Scientist: The target is a bacterial NADPH azoreductase: MAPKILVVCGSSREDGNLEQVVGLAATAARAAGAEVRELFLREVQLPMMVWGDPHQAMADEVVQVRALASWADGFVIGTPEYHGSMSGALKNWFDFLYAEFAGKFAGVVATTGGGTGDMSITAVKTCFQWCHGFVLPFHAAASAAAFTGAQLTDPRVIDRVERVGHDVARYAPLLRASFDAARTIEGPAGGVASLHGDAG

The starting binder is a nanobody, numbered sequentially along its chain: QVQLQESGGGLVQPGGSLRLSCAASGSISSFLGVGWYRQPPGKQREWVATIFNDGSTKYADSVKGRFAISRDNAKNTVYLQMNDLKPEDTAVYYCNAVDDFSLSWGQGTQVTVSS

Predicted structure:
């Protein structure tokens, strides 16, 4: 079965640099045999998350992004680095999700003005892990220097982004299978998976 | 995570009626809302109707006045009463249930309205 990978572009604006980085990861995941869908947060009019609001929870755009996350076995999550963290749009997307990440696998990529991306990447990994997801112990960041004009040209960054895409496709189905098998193991022997119950 | 199962689909003549059921494995009173969606042949899934936790309802324009969504908390079931059915209503019908933690979908039930 082909792994199902959701590639998330975390910018709320047209962001050609980030779109190239996540697009390269998507291409790599497809080359690894994944079925890939792409979510551009600038194209989805997600409202600011309000806990417990039934009309917001049932809004078409909210149901849509939750359904996409549920479909995925794994994720490549991309963000611009804003003030040492992920974009507000991406954090808001995280705020709508929880169970959709459990037992799943994510790789993270970032774009920066000149920084290393470590702070934004760590923030994204923390959000995913808090929701009982697994993260790749590897990532890629593309500073402005990685681009020549409108093109991603730094071969080191290209290599790292491609490795993120390949590894997410490789490990997502393995982790998903192991997590789902543990859902019915009683008590602590089932680990975190048994807190989530049957796979359905 | 709550499991949902739709039932009540089938073949019906234009102008006829069907009642779909969405049975939940747990309490539906804990959801923020329950929705019905449909996927016509060769088309994308589209929203049909929603019942919110306070009992209020919303409908897509194409079904207003013909469809009615309701719930029975004691039976953990949400219903979609479909009247005056038209060939355009032919689709696989799905229910979902949403809270702040998760979204659950049913497996779908086929409705066919044939002239």
């Amino acid at each position: 079965m082909a792994p199902k990978i959701l590639v998330v572009c975390g910018s709320s604006r047209e962001d050609g640099n980030l779109e190239q980085v996540v697009g390269l990861a998507a291409t790599a995941a497809r080359a690894a045999g994944a079925e890939v869908r792409e979510l551009f947060l600038r194209e989805v009019q997600l409202p600011m998350m309000v806990w417990g609001d039934p009309h917001q929870a049932m809004a078409d755009e909210v149901v849509q992004v939750r359904a996409l996350a549920s479909w995925a076995d794994g994720f490549v999550i991309g963000t611009p680095e804003y003030h040492g963290s992920m974009s507000g749009a991406l954090k808001n997307w995280f705020d709508f999700l929880y169970a959709e990440f459990a037992g799943k696998f994510a790789g993270v990529v970032a774009t920066t003005g000149g920084g290393t991306g470590d702070m934004s990447i760590t923030a994204v990994k923390t959000c995913f892990q808090w929701c009982h997801g697994f993260v790749l112990p590897f990532h890629a960041a593309a500073s402005a220097a990685a681009f020549t004009g409108a093109q991603l040209t730094d071969p080191r960054v290209i290599d790292r982004v491609e490795r993120v895409g390949h590894d997410v496709a490789r490990y997502a189905p393995l982790l998903r299978a192991s997590f789902d098998a543990a859902r019915t193991i009683e008590g602590p022997a089932g680990g975190v998976a048994s807190l989530h119950g049957d796979a359905g | 995570q709550v499991q949902l199962q739709e039932s009540g689909g089938g073949l019906v003549q234009p102008g006829g009626s069907l009642r779909l059921s969405c049975a939940a494995s747990g309490s539906i009173s804990s959801f923020l809302g329950v929705g019905w969606y449909r996927q016509p042949p060769g088309k994308q899934r589209e929203w049909v109707a929603t019942i919110f936790n306070d009992g209020s309802t919303k409908y897509a324009d194409s079904v207003k006045g013909r469809f009615a969504i309701s719930r029975d908390n004691a039976k953990n079931t949400v219903y979609l009463q479909m009247n005056d059915l038209k060939p355009e209503d032919t689709a696989v019908y799905y229910c979902n249930a949403v809270d702040d933690f998760s979204l659950s979908w049913g497996q779908g039930t086929q409705v066919t309205v044939s002239s």

How does it sit?

Colleague: The structures and effects on binding here are all computed, judged from predicted interfaces rather than measured. The binder's CDR1 and CDR2 loops cover a helical patch of the target formed by Pro54, His55, Ala57 and Met58. CDR3 reaches across the target's Trp51, Val63 and Arg66 to its Tyr98 and Ala99, while binder framework residue Trp105 rests on target Val63.

Scientist: The first candidate has V98M and L103V, in CDR3. Binder Val98 packs against target Ala57 and Met58, and binder Leu103 against target Val63 and Arg66. With only these mutations, would predicted binding stay the same?

Colleague: No, it would fall sharply, with no reliable pose. Methionine may crowd its site, or the shorter valine may lose reach.

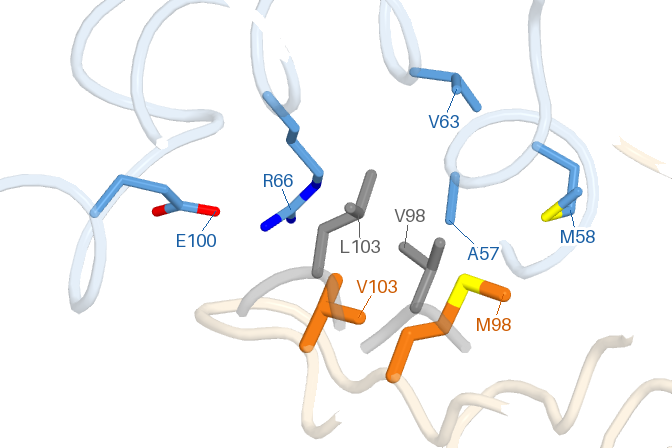
V98M and L103V near target Ala57, Met58, Val63 and Arg66, with old side chains gray, new ones orange and target residues blue. Only one of the repeated predictions is pictured each time, with dashes for its possible hydrogen bonds; some don't hold up in repeat predictions, and the text doesn't count them.

Scientist: In CDR2, Phe52 lies against target Pro54, His55 and Met58, and Asn53 against that same proline. True or false: F52E with N53Q costs predicted binding.

Colleague: True, a great deal, and no convincing complex forms. A charged glutamate is probably a poor substitute for a ring lying on proline and methionine.

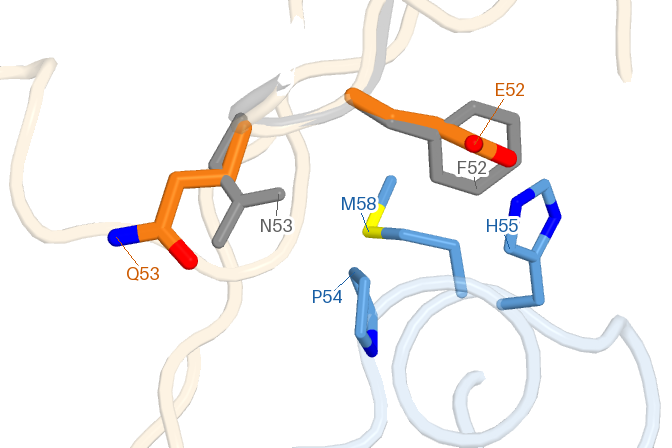
F52E and N53Q, overlaid on the earlier pose, near target Pro54, His55 and Met58.

Scientist: Would G33R with F52Y make predicted binding worse or better? Gly33, in CDR1, only grazes target Met58, which the binder's Phe52 also contacts.

Colleague: Much worse, with the pose uncertain. Tyrosine keeps the ring, so I suspect arginine's bulk, though the added hydroxyl could matter too.

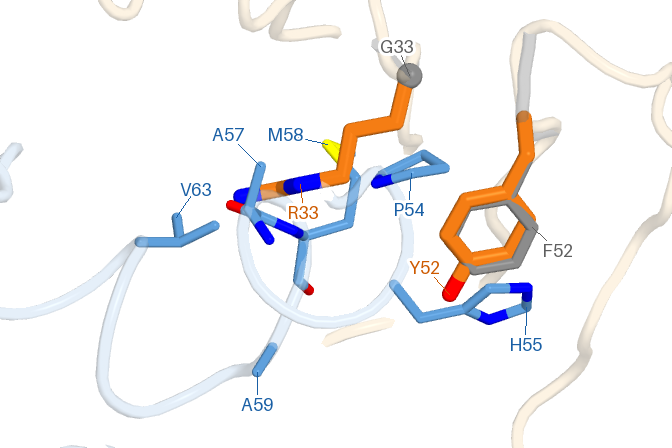
G33R and F52Y, overlaid on the earlier pose, near target Pro54, His55, Ala57 and Met58.

Scientist: True or false: G33D alone, at that glycine beside target Met58, makes a weaker binder in the prediction.

Colleague: True, far weaker, and it finds no dependable placement. This mutation suffices by itself, suggesting that the site has little room for a side chain or that the loop needs glycine's flexibility.

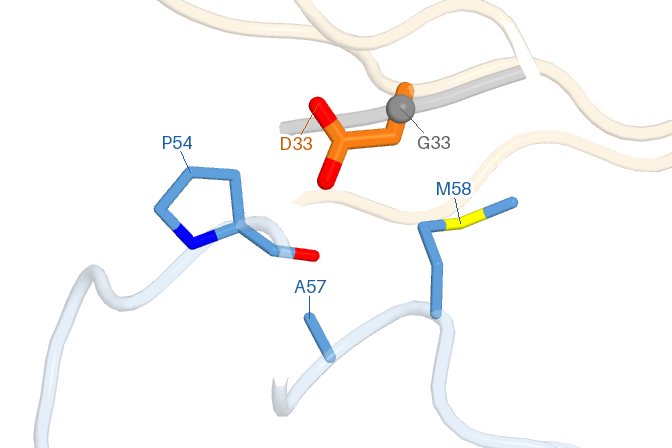
G33D, overlaid on the earlier pose, near target Pro54, Ala57 and Met58.

Scientist: Suppose F52E and N53S, both at binder residues touching target Pro54, are the only differences from the parent sequence. Does computed binding hold?

Colleague: No, it drops steeply, again without a trustworthy pose. Both candidates with Glu52 fare alike, which points toward the glutamate.

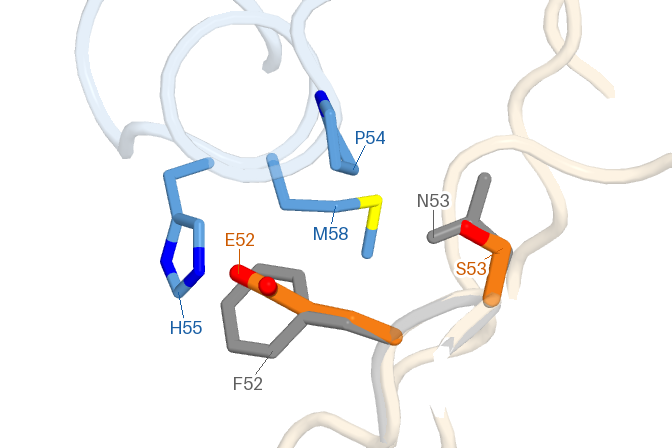
F52E and N53S, overlaid on the earlier pose, near target Pro54, His55 and Met58.

Scientist: Binder Asp100 packs on target Trp51 and hydrogen-bonds to the target's Gly52 backbone. Binder Ser102 just brushes target Arg66, Ala99 and Glu100. True or false: D100N with S102Y sacrifices some predicted binding.

Colleague: False; it gains, and this becomes the parent sequence. Asn100 keeps aspartate's contacts without the charge, and Tyr102 packs on target Ala99. The binder's Gln1 also forms backbone hydrogen bonds with target Gly197 and Ala199, and its Gln3 meets target Asp198. Extra packing or less charge against an acidic target could explain the gain.

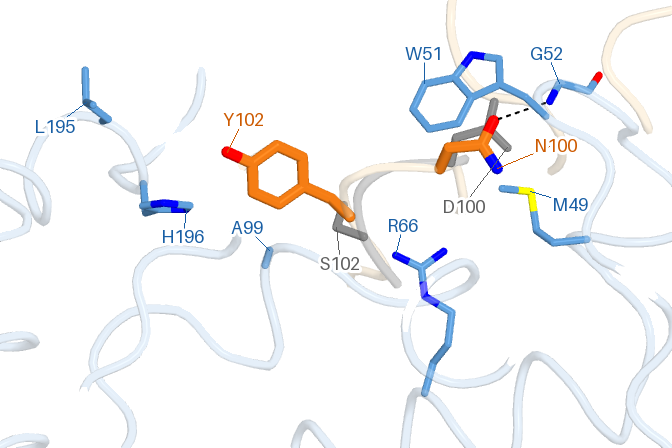
D100N and S102Y near target Trp51, Gly52, Arg66 and Ala99.

Scientist: Take G33Y with L103E, changing the binder's glycine by target Met58 and its leucine on target Val63 and Arg66. Worse or better, as modelled?

Colleague: Far worse, with no settled pose. Glutamate might seem suited to arginine, but it gives up nonpolar packing on valine, and replacing Gly33 could explain the loss anyway.

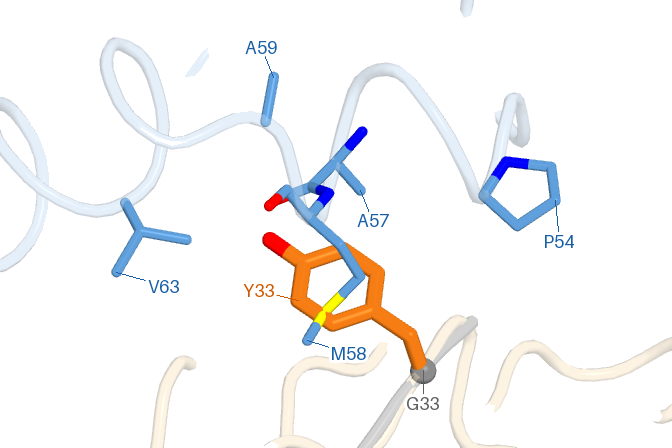
G33Y, overlaid on the earlier pose, near target Pro54, Ala57 and Met58.

Scientist: G33I and F52W enlarge the binder's glycine near target Met58 and its ring over target Pro54, His55 and Met58. True or false: predicted binding weakens.

Colleague: True, greatly, and the docking is unreliable. Both residues stay uncharged and hydrophobic, so shape or loop conformation is the likelier problem.

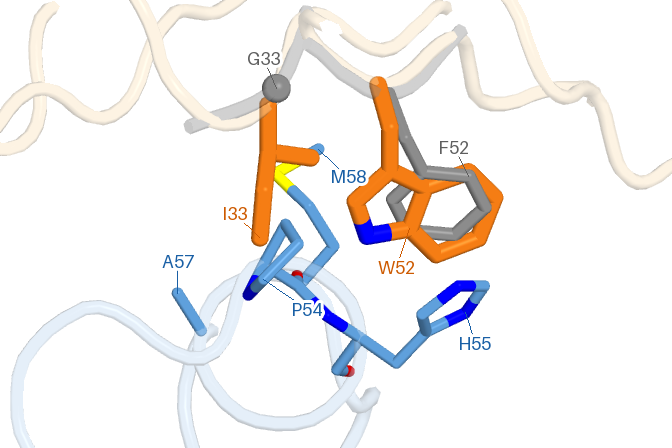
G33I and F52W, overlaid on the earlier pose, near target Pro54, His55, Ala57 and Met58.

Scientist: Binder Phe101 packs on target Trp51 and Tyr98, its backbone hydrogen-bonding to target Arg66 and Ala99. Binder Leu103 sits on target Val63 and Arg66. With F101L and L103Q, is predicted binding unchanged?

Colleague: No, it decreases, although both positions keep their partners and Gln103 adds a hydrogen bond to the target's Val63 backbone. The binder's Gln1 and Tyr102 now bond to target His196, while the contacts with target Gly197, Asp198 and Ala199 disappear. Leucine may fit the aromatic neighbors less well, or glutamine may be too polar.

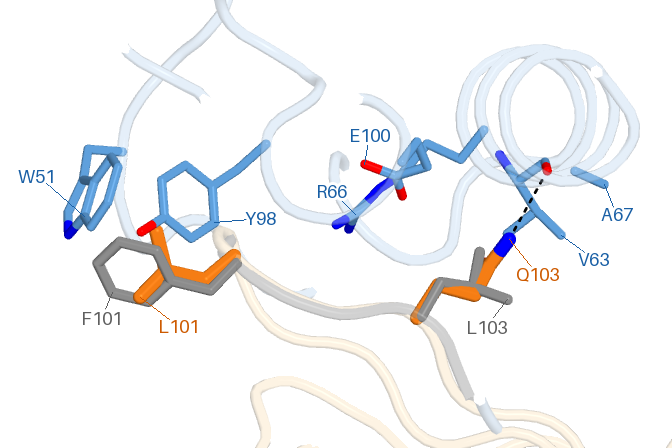
F101L and L103Q near target Trp51, Val63, Arg66 and Tyr98.

Scientist: True or false: F52W with Y102R, replacing the binder's rings on target Pro54 and Ala99 respectively, gives up computed binding.

Colleague: True, a large amount, leaving no credible pose. Tryptophan may be too big, or arginine may be repelled by nearby target Arg66.

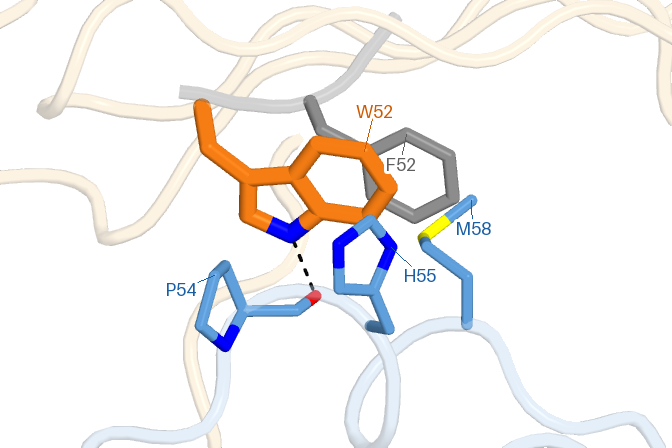
F52W near target Pro54, His55 and Met58.

Scientist: Binder Ser56 lightly touches target His55, and binder Asn100 holds target Trp51 and Gly52. Would S56H with N100S hurt or help predicted binding?

Colleague: It would hurt badly, and the pose is doubtful. Serine may be too short for the contacts that aspartate and asparagine both make, though histidine could contribute.

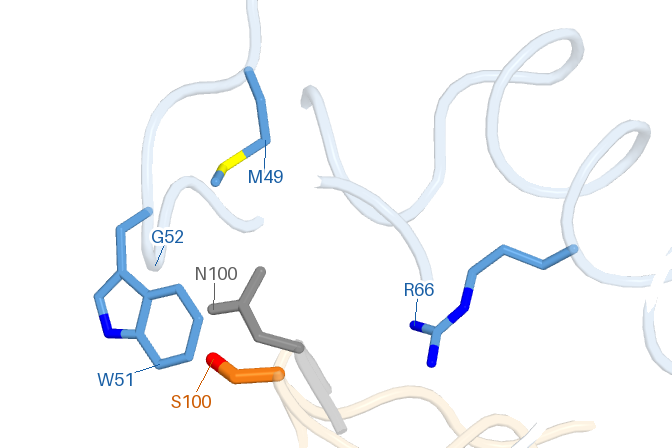
N100S near target Trp51 and Gly52.

Scientist: V98D and L103Q alter the binder's valine on target Ala57 and Met58 and its leucine on target Val63 and Arg66. True or false: we expect a weaker binder.

Colleague: True, much weaker, with no clear placement. Gln103 appears in an earlier candidate that still docks, so a charge against a nonpolar patch makes Asp98 the stronger suspect.

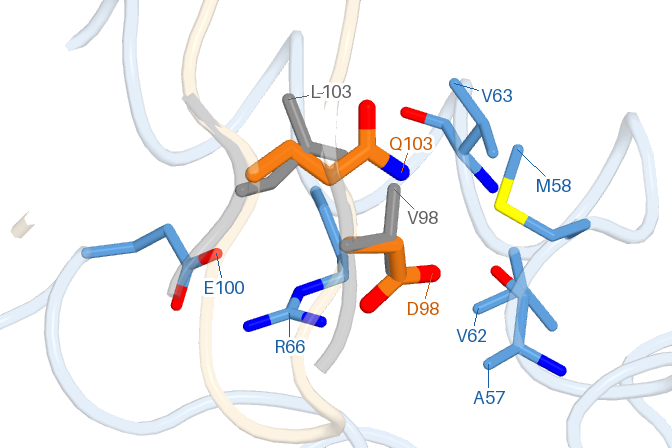
V98D and L103Q, overlaid on the earlier pose, near target Ala57, Met58, Val63 and Arg66.

Scientist: Binder Gly35 skims target Met58, on which binder Phe52 packs. Would G35V with F52Q leave predicted binding where it is?

Colleague: No, it would fall a long way, with no reliable complex. Losing the ring may be enough, but valine could also crowd the methionine.

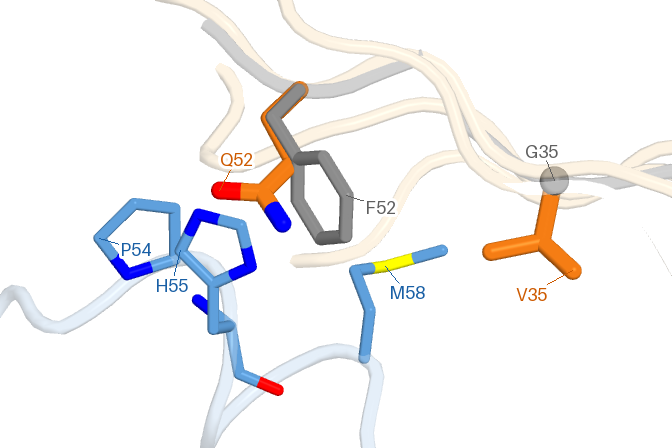
G35V and F52Q, overlaid on the earlier pose, near target Pro54, His55 and Met58.

Scientist: Next are V98A and F101Y, at the binder's valine on target Ala57 and Met58 and its phenylalanine on target Trp51 and Tyr98. True or false: some predicted binding is lost.

Colleague: False; it improves, giving a new parent sequence. Tyr101 keeps the aromatic packing and backbone hydrogen bonds, while Ala98 only brushes target Ala57, Met58 and Arg66. The contacts don't explain the gain, and neither mutation can be credited alone.

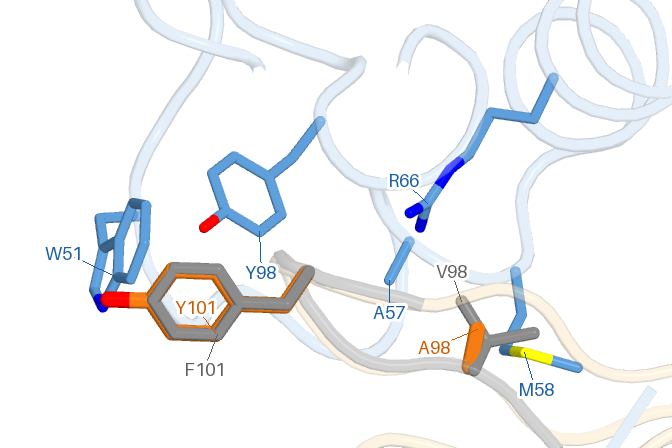
V98A and F101Y near target Trp51, Ala57, Met58 and Tyr98.

Scientist: Binder Leu32 packs on target Gly52, Pro54 and Ala57, and binder Ala98 now sits lightly by that alanine. Is L32V with A98P predicted to be worse or better?

Colleague: Far worse, without a dependable pose. Valine may not reach as leucine does, and proline could distort CDR3.

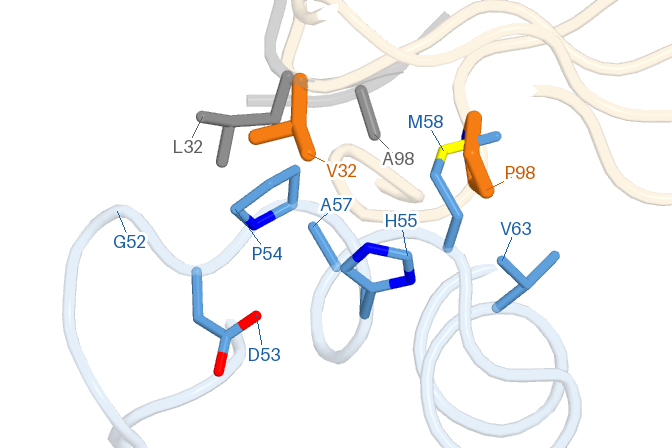
L32V and A98P, overlaid on the earlier pose, near target Gly52, Pro54, Ala57 and Met58.

Scientist: True or false: N53S alone, shortening the binder's asparagine on target Pro54, weakens modelled binding.

Colleague: False; it hardly shifts, and the parent sequence keeps Asn53. Serine largely lets go of the proline, while binder Asp54 and Ser56 gain hydrogen bonds to target His55, perhaps compensating. This tolerance further implicates glutamate in the F52E and N53S candidate.

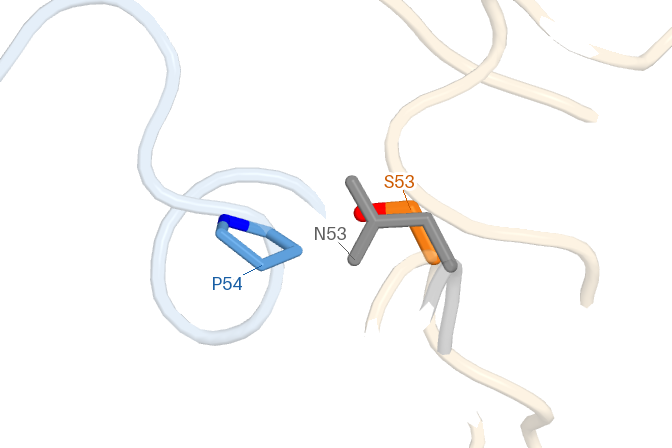
N53S beside target Pro54.

Scientist: Binder Asn96, at the base of CDR3, makes only slight contact with target Met58 and Val63. If N96I is the sole difference, does predicted binding stay level?

Colleague: No, it increases, and the mutation is kept. Ile96 packs on both residues, plausibly because a hydrophobic side chain suits them better than an amide. Binder Tyr37 also gains a hydrogen bond to target Asp60, and binder Ala98 settles onto target Ala57.

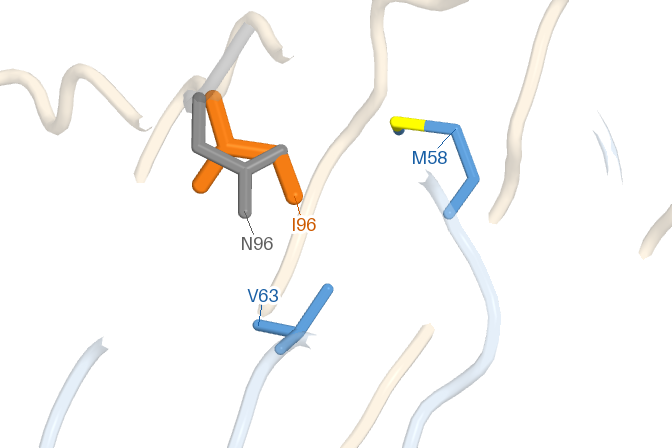
N96I beside target Met58 and Val63.

Scientist: Which design is best overall?

Colleague: That last candidate, carrying N96I, V98A, D100N, F101Y and S102Y. Its interface is confidently modelled, and it is predicted to bind far better than the starting design.

Its sequence is: QVQLQESGGGLVQPGGSLRLSCAASGSISSFLGVGWYRQPPGKQREWVATIFNDGSTKYADSVKGRFAISRDNAKNTVYLQMNDLKPEDTAVYYCIAADNYYLSWGQGTQVTVSS

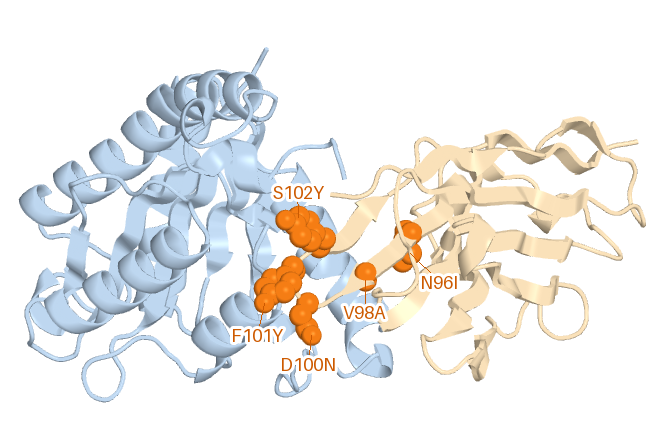
The final complex, with the target pale blue, the binder pale orange and side chains that differ from the start as orange spheres.

Scientist: So what does this target want from a binder?

Colleague: The predictions favor nonpolar cover over the target's Pro54, Ala57, Met58 and Val63. On the binder, that means Leu32, Phe52, Ile96, Leu103 and Trp105, with a small residue such as alanine at 98.

In CDR3 they favor asparagine at binder position 100, reaching the target's Gly52 backbone, an aromatic ring at 101 against target Trp51 and Tyr98, and tyrosine at 102 on target Ala99. The loop's backbone hydrogen bonds to target Arg66 and Ala99 are worth preserving, while binder position 53 accepts asparagine or serine.

The predictions argue against replacing binder Gly33 or Phe52 and against putting charge on the nonpolar patch, though most of that evidence comes from paired mutations. A lightly touching position can go either way: the binder's Asn96 gives way profitably to isoleucine, whereas its Gly33 seems best left without a side chain.